A proline in a loop between a helix and a strand marked one edge of the binding site on the ribosomal processing cysteine protease Prp from Entomospira. Beside it stretched a largely hydrophobic surface with a polar border, against which a nanobody (VHH) was modelled.

Target sequence: MITVSITNHKGFIQQLTISGHSVYKSSNESLSVVCLAVSLLSRTTTRFLQKVDKIHDIHIDDGFLQWQVRTLEYDPVVKTSLDMLLLGLQDLVSEWPNELVIQTHEE

Starting nanobody: QVQLQESGGGLVQAGGSLRLSCAASGSLTGVINEGWYRQAPGKQRELVAVIASENTGYADSVKGRFTISRDNAKNTVYLQMDSLRPEDTAVYYCNALTFGDNLRDYWGQGTQVTVSS

Residues are numbered sequentially along each chain, not by an antibody scheme. In the starting design, Val50, Ala52 and Asn55 of the binder's CDR2 loop surrounded that proline, Pro97. Ile32 and Asn33 of CDR1 met target Val93, while CDR3 spanned the target's helix and neighbouring strands. All structures and effects on binding here were computed, so they are plausible estimates rather than measurements.

## Step 1: N33R and S53G

The replacements N33R and S53G made predicted affinity fall sharply. Binder Asn33 had rested on target Val93, and Ser53 in CDR2 had grazed target Ser94; the variant could not be placed reliably. A long, charged arginine may have suited the hydrophobic surface poorly, although glycine could also have loosened CDR2. The starting design remained the running best.

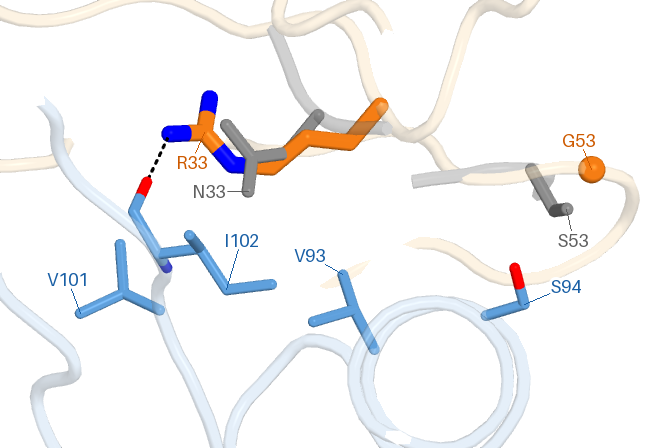
N33R and S53G near target Val93, Ser94, Val101 and Ile102, with old side chains in gray, new ones in orange and target residues in blue. Here and below, any dashes link polar atoms that lie close in one sampled model; the text goes by what most predictions agree on, which may be fewer bonds.

## Step 2: D101E

With D101E, predicted affinity was essentially unchanged. This CDR3 residue hydrogen-bonded to target Lys79 through its own backbone both before and after, which probably explains why lengthening the acidic side chain mattered little. The replacement was not kept.

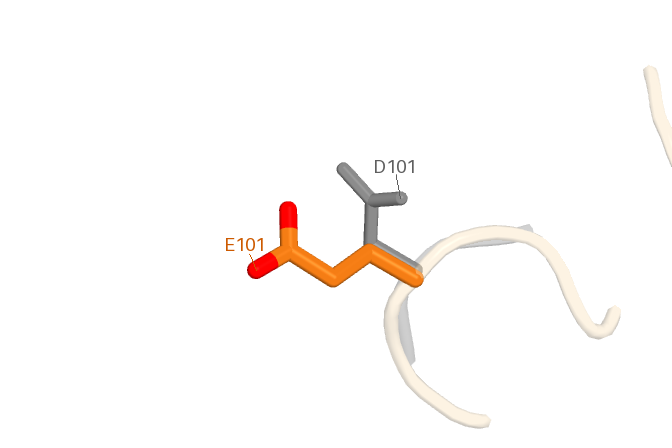
D101E, with no target residue close enough to be drawn.

## Step 3: N33L

Predicted affinity fell steeply with N33L alone. Leucine might have seemed a natural partner for target Val93, which Asn33 had touched, yet no convincing complex emerged. Since leucine and asparagine are similar in size, the loss suggested that the polar amide mattered. Asn33 stayed.

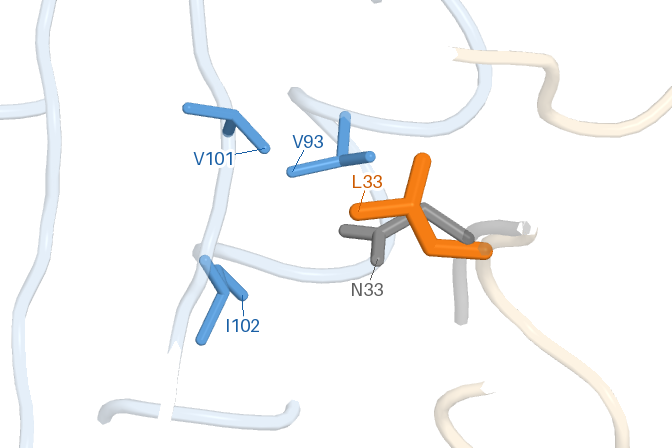
N33L laid onto the earlier design's pose, beside target Val93, Val101 and Ile102.

## Step 4: L97I and F99Y

Predicted affinity rose when L97I and F99Y were made together in CDR3. Binder Ile97 lay against target Ile102, as leucine had. Tyr99 retained phenylalanine's packing with target Asp83 and Leu86, gave up Leu87 and added a hydrogen bond to Asp83. Elsewhere, binder Leu103 reached target Ile102, and binder Asp105 lost its hydrogen bond to target Thr104.

A ring bearing a hydroxyl plausibly suited this partly acidic, partly hydrophobic helix, but neither replacement was tested alone. The pair entered the running best.

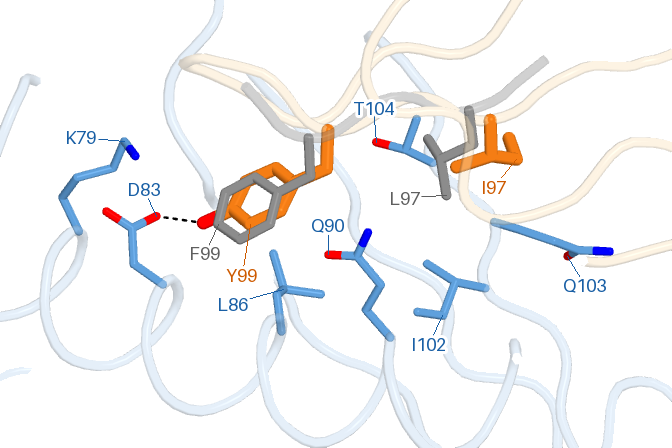
F99Y and L97I among target residues including Asp83, Leu86 and Ile102.

## Step 5: V50I and N55Y

Combining V50I and N55Y in CDR2 caused a large fall in predicted affinity. Both original residues had pressed against target Pro97, and Asn55 had hydrogen-bonded to the backbone of target Ser94. The variant had no dependable binding mode, perhaps because added bulk disturbed the fit around the proline. Both replacements were discarded.

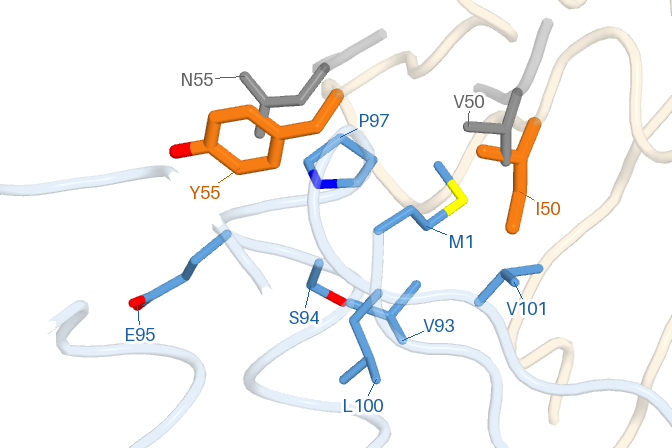
N55Y and V50I with target residues including Ser94, Glu95, Pro97 and Val101.

## Step 6: Y99E and R104Y

The CDR3 pair Y99E and R104Y sent predicted affinity far below that of the running best and was dropped. Binder Tyr99 had engaged target Asp83 and Leu86, whereas binder Arg104 had only brushed target Thr104. No trustworthy pose remained to inspect, but glutamate would be expected to forfeit the ring's packing and repel Asp83.

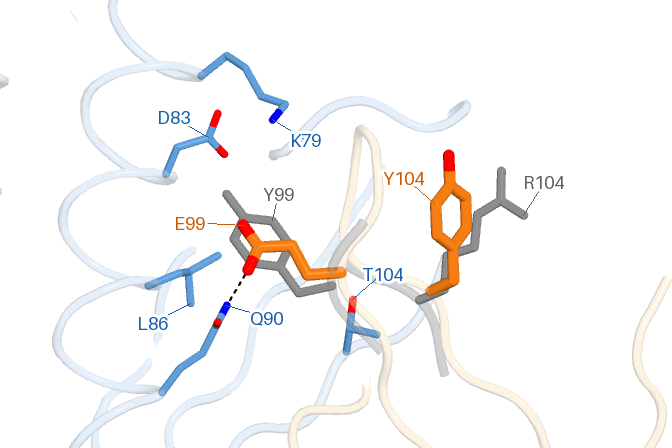
Y99E and R104Y with target Lys79, Asp83, Leu86, Gln90 and Thr104.

## Step 7: N33Y and N102Q

After N33Y and N102Q, predicted affinity fell heavily. In the running best, Asn33 touched target Val93 and now also hydrogen-bonded to the backbone of target Ile102, while Asn102 in CDR3 only skimmed target Gly11 and Lys79. A bulky ring may have disrupted that bond, although the variant's placement was too uncertain to tell. Neither replacement was retained.

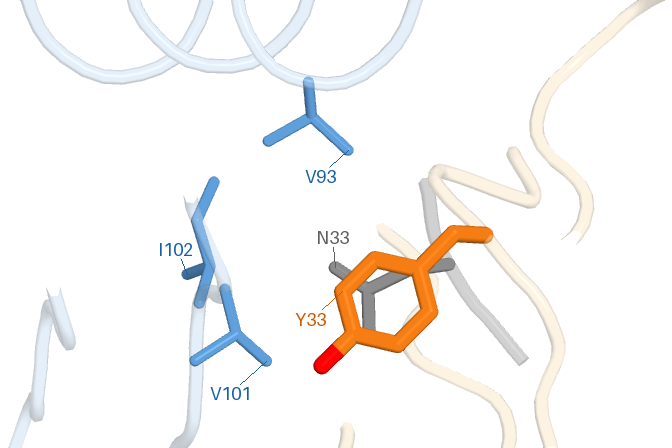
N33Y beside target Val93, Val101 and Ile102.

## Step 8: N33Y and N102S

Pairing N33Y with N102S also made predicted affinity fall sharply. Again, no reliable pose replaced the one in which binder Asn33 met the target strand. Similar results with different residues at the peripheral binder position 102 pointed to the shared tyrosine, without isolating it. The running best stood.

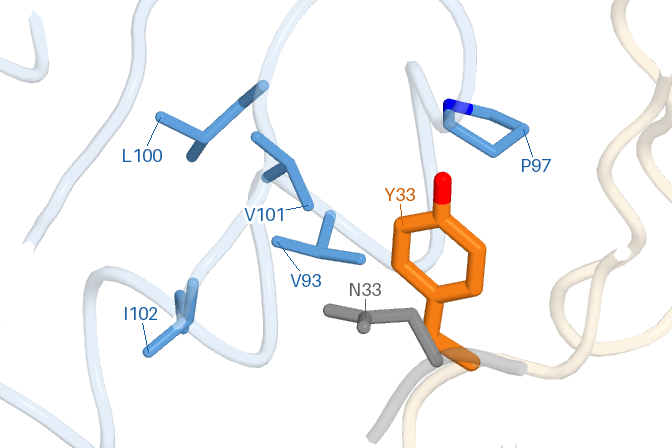
N33Y with target Val93, Pro97, Leu100, Val101 and Ile102.

## Step 9: Y99R and D101F

A steep fall in predicted affinity followed Y99R and D101F, and both were set aside. Binder Tyr99 had bonded to target Asp83, and the backbone of binder Asp101 to target Lys79. Arginine could in principle pair with Asp83, but no credible complex formed, so the contacts could not show which replacement was responsible.

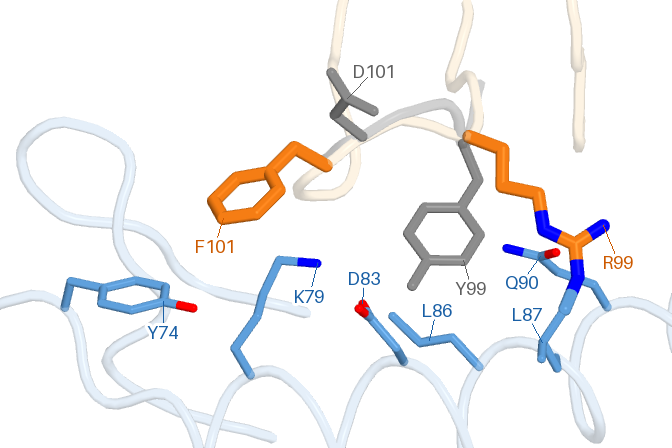
Y99R and D101F near target residues including Tyr74, Lys79, Asp83 and Leu86.

## Step 10: N55S

On its own, N55S made predicted affinity fall a long way. Binder Asn55 had both touched target Pro97 and bonded to the backbone of target Ser94, and without it the nanobody found no well-defined position. Serine can form hydrogen bonds too, but was perhaps too short to reach. Asn55 was kept.

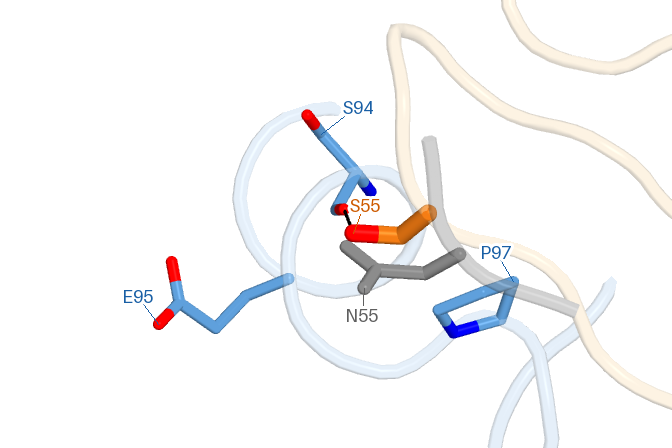
N55S beside target Ser94, Glu95 and Pro97.

## Step 11: I97L and D101Y

Predicted affinity fell drastically with I97L and D101Y, leaving the running best as it was. Binder Ile97 had contacted target Ile102, and the Asp101 backbone target Lys79; the new arrangement was unresolved. Leucine had been compatible with the starting pose, which cast some suspicion on the tyrosine or the combination.

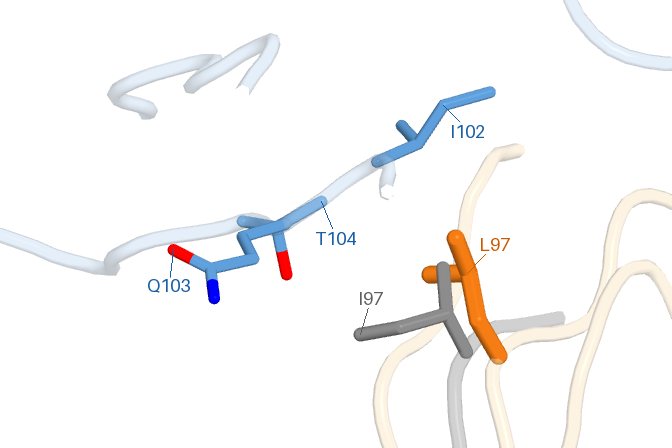
I97L beside target Ile102, Gln103 and Thr104.

## Step 12: D101E and D105S

Together, D101E and D105S made predicted affinity rise. Binder Glu101 preserved the backbone hydrogen bond to target Lys79, and Ser105, also in CDR3, sat against target Thr104 as aspartate had. The contacts therefore did not explain the gain. Because D101E had been neutral in the starting design, a smaller, uncharged residue at 105 was the likelier cause. Both were carried forward in the new running best.

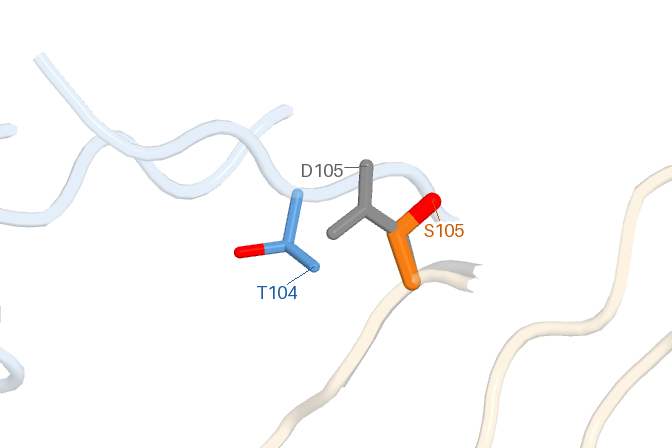
D105S next to target Thr104.

## Step 13: G57M and I97L

With G57M and I97L, predicted affinity fell severely. Gly57 in CDR2 had lain just within reach of target Pro97 and Asn98, and binder Ile97 against target Ile102 and Gln103. The variant could not be positioned with confidence and was rejected. Methionine may have crowded the loop, or the beta-branched isoleucine may have been supporting CDR3.

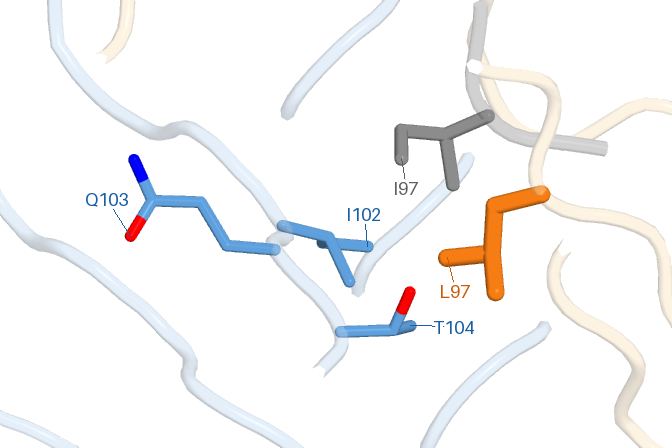
I97L with target Ile102, Gln103 and Thr104.

## Step 14: T56G

Predicted affinity fell with the single replacement T56G. Threonine and glycine alike made only glancing contact with target Pro97 and Asn98, and binder Tyr37 even gained packing against target Gln103. The contacts offered no clear cause, though glycine might have made CDR2 too flexible. Thr56 stayed.

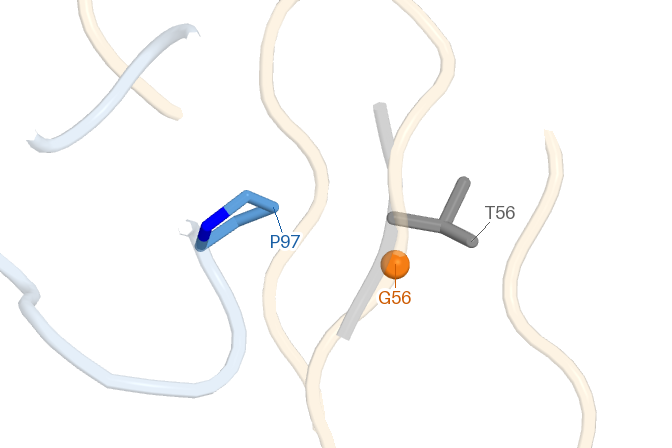
T56G near target Pro97.

## Step 15: I32W and N55K

The replacements I32W and N55K left predicted affinity about level. Binder Ile32 had touched target Gln90, Val93 and Ile102; tryptophan instead lay along Leu86, Leu87 and Gln90, bonding to Gln90 through its own backbone. Binder Lys55 stayed on target Pro97, traded the hydrogen bond to the Ser94 backbone for one to the Glu95 backbone, and formed a salt bridge with Glu95.

Meanwhile, binder Asn33 left target Val93 and Ile102 to bond with Gln90, and binder Ala52 lost target Pro97. Gains and losses apparently cancelled, and the pair was not adopted.

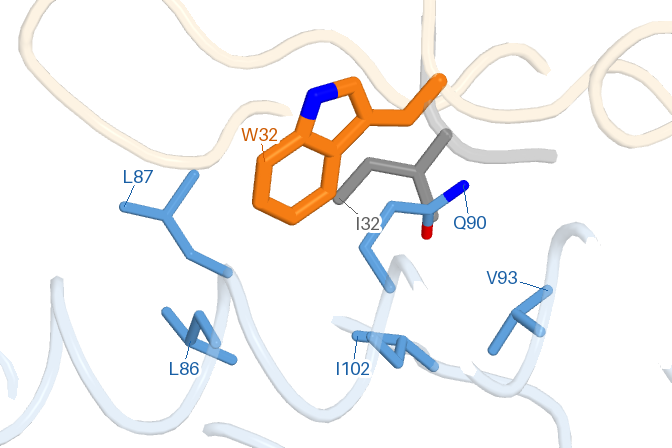
I32W with target Leu86, Leu87, Gln90, Val93 and Ile102.

## Step 16: N33Q

Predicted affinity rose greatly with N33Q. Glutamine kept asparagine's contact with target Val93 and its hydrogen bond to the Ile102 backbone, and added packing against Val101 and Ile102. Binder Leu47 and Val50 also closed onto target Val101, although binder Ile32 lost Val93 and Ile102, and binder Ile97 lost Ile102.

The extra methylene probably filled the hydrophobic patch while preserving an amide for the strand's backbone, a combination that arginine, leucine and tyrosine lacked. This variant became the running best.

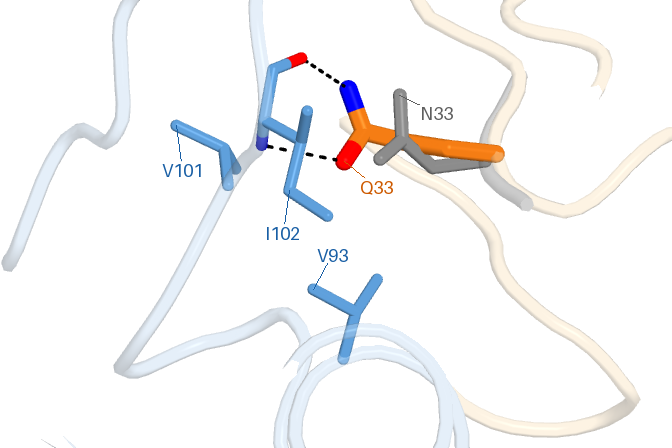
N33Q beside target Val93, Val101 and Ile102.

## Step 17: V50M and S105E

Making V50M and S105E brought a large fall in predicted affinity. Binder Met50 still touched target Pro97 and Val101, and Glu105 still touched target Thr104. However, binder Gln33 lost its packing with Val93 and Val101, and Leu47 also lost Val101. Methionine may have displaced its neighbours, while glutamate restored a possibly unfavorable charge. Neither was kept.

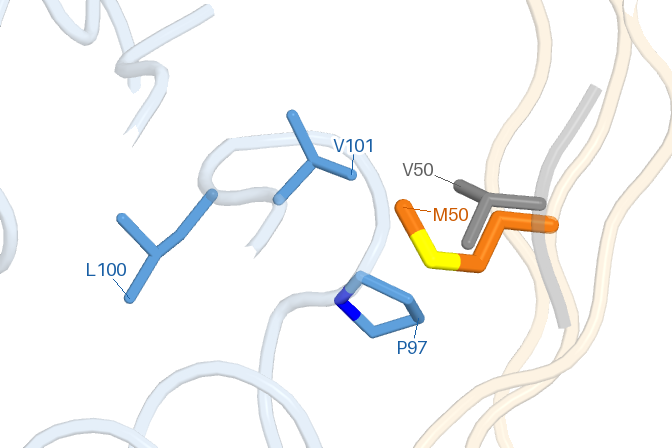
V50M with target Pro97, Leu100 and Val101.

## Step 18: Y99R and E101W

Under Y99R and E101W, predicted affinity fell. Like tyrosine, binder Arg99 touched target Leu86 and bonded to the Asp83 backbone; it also formed a salt bridge with Asp83 and a hydrogen bond to Gln90. Binder Trp101 retained the backbone bond to target Lys79 and leaned on Tyr74 and Lys79. Binder Asn102 gained a bond to the backbone of target Gly11, but Leu103 lost target Ile102.

The new polar interactions may not have repaid the cost of shedding water and losing hydrophobic packing. The running best was unchanged.

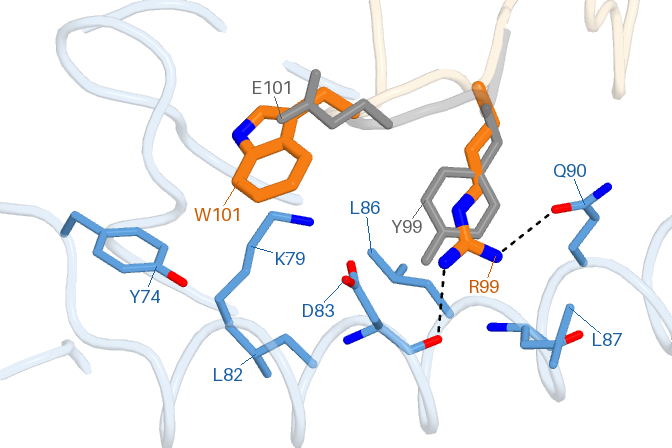
Y99R and E101W among target residues including Tyr74, Lys79, Asp83, Leu86 and Gln90.

## Step 19: I32S

The replacement I32S made predicted affinity fall sharply. Binder Ile32 had rested against target Gln90, which serine scarcely reached, and binder Leu103 lost target Ile102. New packing by binder Tyr37, Ile97 and Tyr99 did not compensate. Given that tryptophan had been tolerated alongside N55K, position 32 seemed to need hydrophobic bulk. Ile32 was retained.

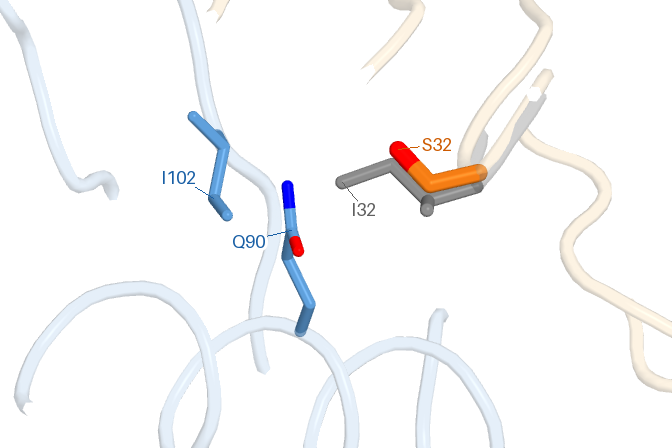
I32S near target Gln90 and Ile102.

## The resulting design

The best design overall came from step 16. It carried N33Q, L97I, F99Y, D101E and D105S, with a confidently modelled interface and predicted affinity far above that of the start.

Final nanobody: QVQLQESGGGLVQAGGSLRLSCAASGSLTGVIQEGWYRQAPGKQRELVAVIASENTGYADSVKGRFTISRDNAKNTVYLQMDSLRPEDTAVYYCNAITYGENLRSYWGQGTQVTVSS

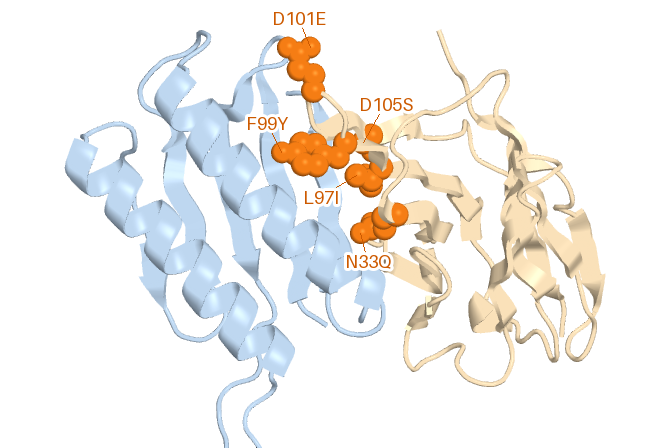
The final complex, with the target in pale blue, the binder in pale orange and side chains differing from the start as orange spheres.

The predictions favored a binder that covered the target's hydrophobic surface while supplying well-placed hydrogen bonds. The clearest preference was for glutamine at binder position 33, packing against target Val93, Val101 and Ile102 and bonding to the strand's backbone, with a substantial hydrophobic residue at 32 against target Gln90. Around target Pro97, they favored compact Val50 and Ala52 and a polar residue at 55 long enough to reach the target backbone. Framework Tyr37 and Leu47 added contacts to target Gln103 and Val101, respectively.

In CDR3, the favored combination was Ile97, Tyr99 against target Asp83 and Leu86, an acidic residue at 101 whose backbone met target Lys79, hydrophobic Leu103 between helix and strands, and a small, neutral residue at 105.

The predictions argued against leucine at 33, serine at 32 or 55, and glycine at 56. Less certainly, because these came in pairs, they disfavored arginine or tyrosine at 33, larger residues at 50 or 57, tyrosine at 55, charge at 99 and aromatic rings at 101.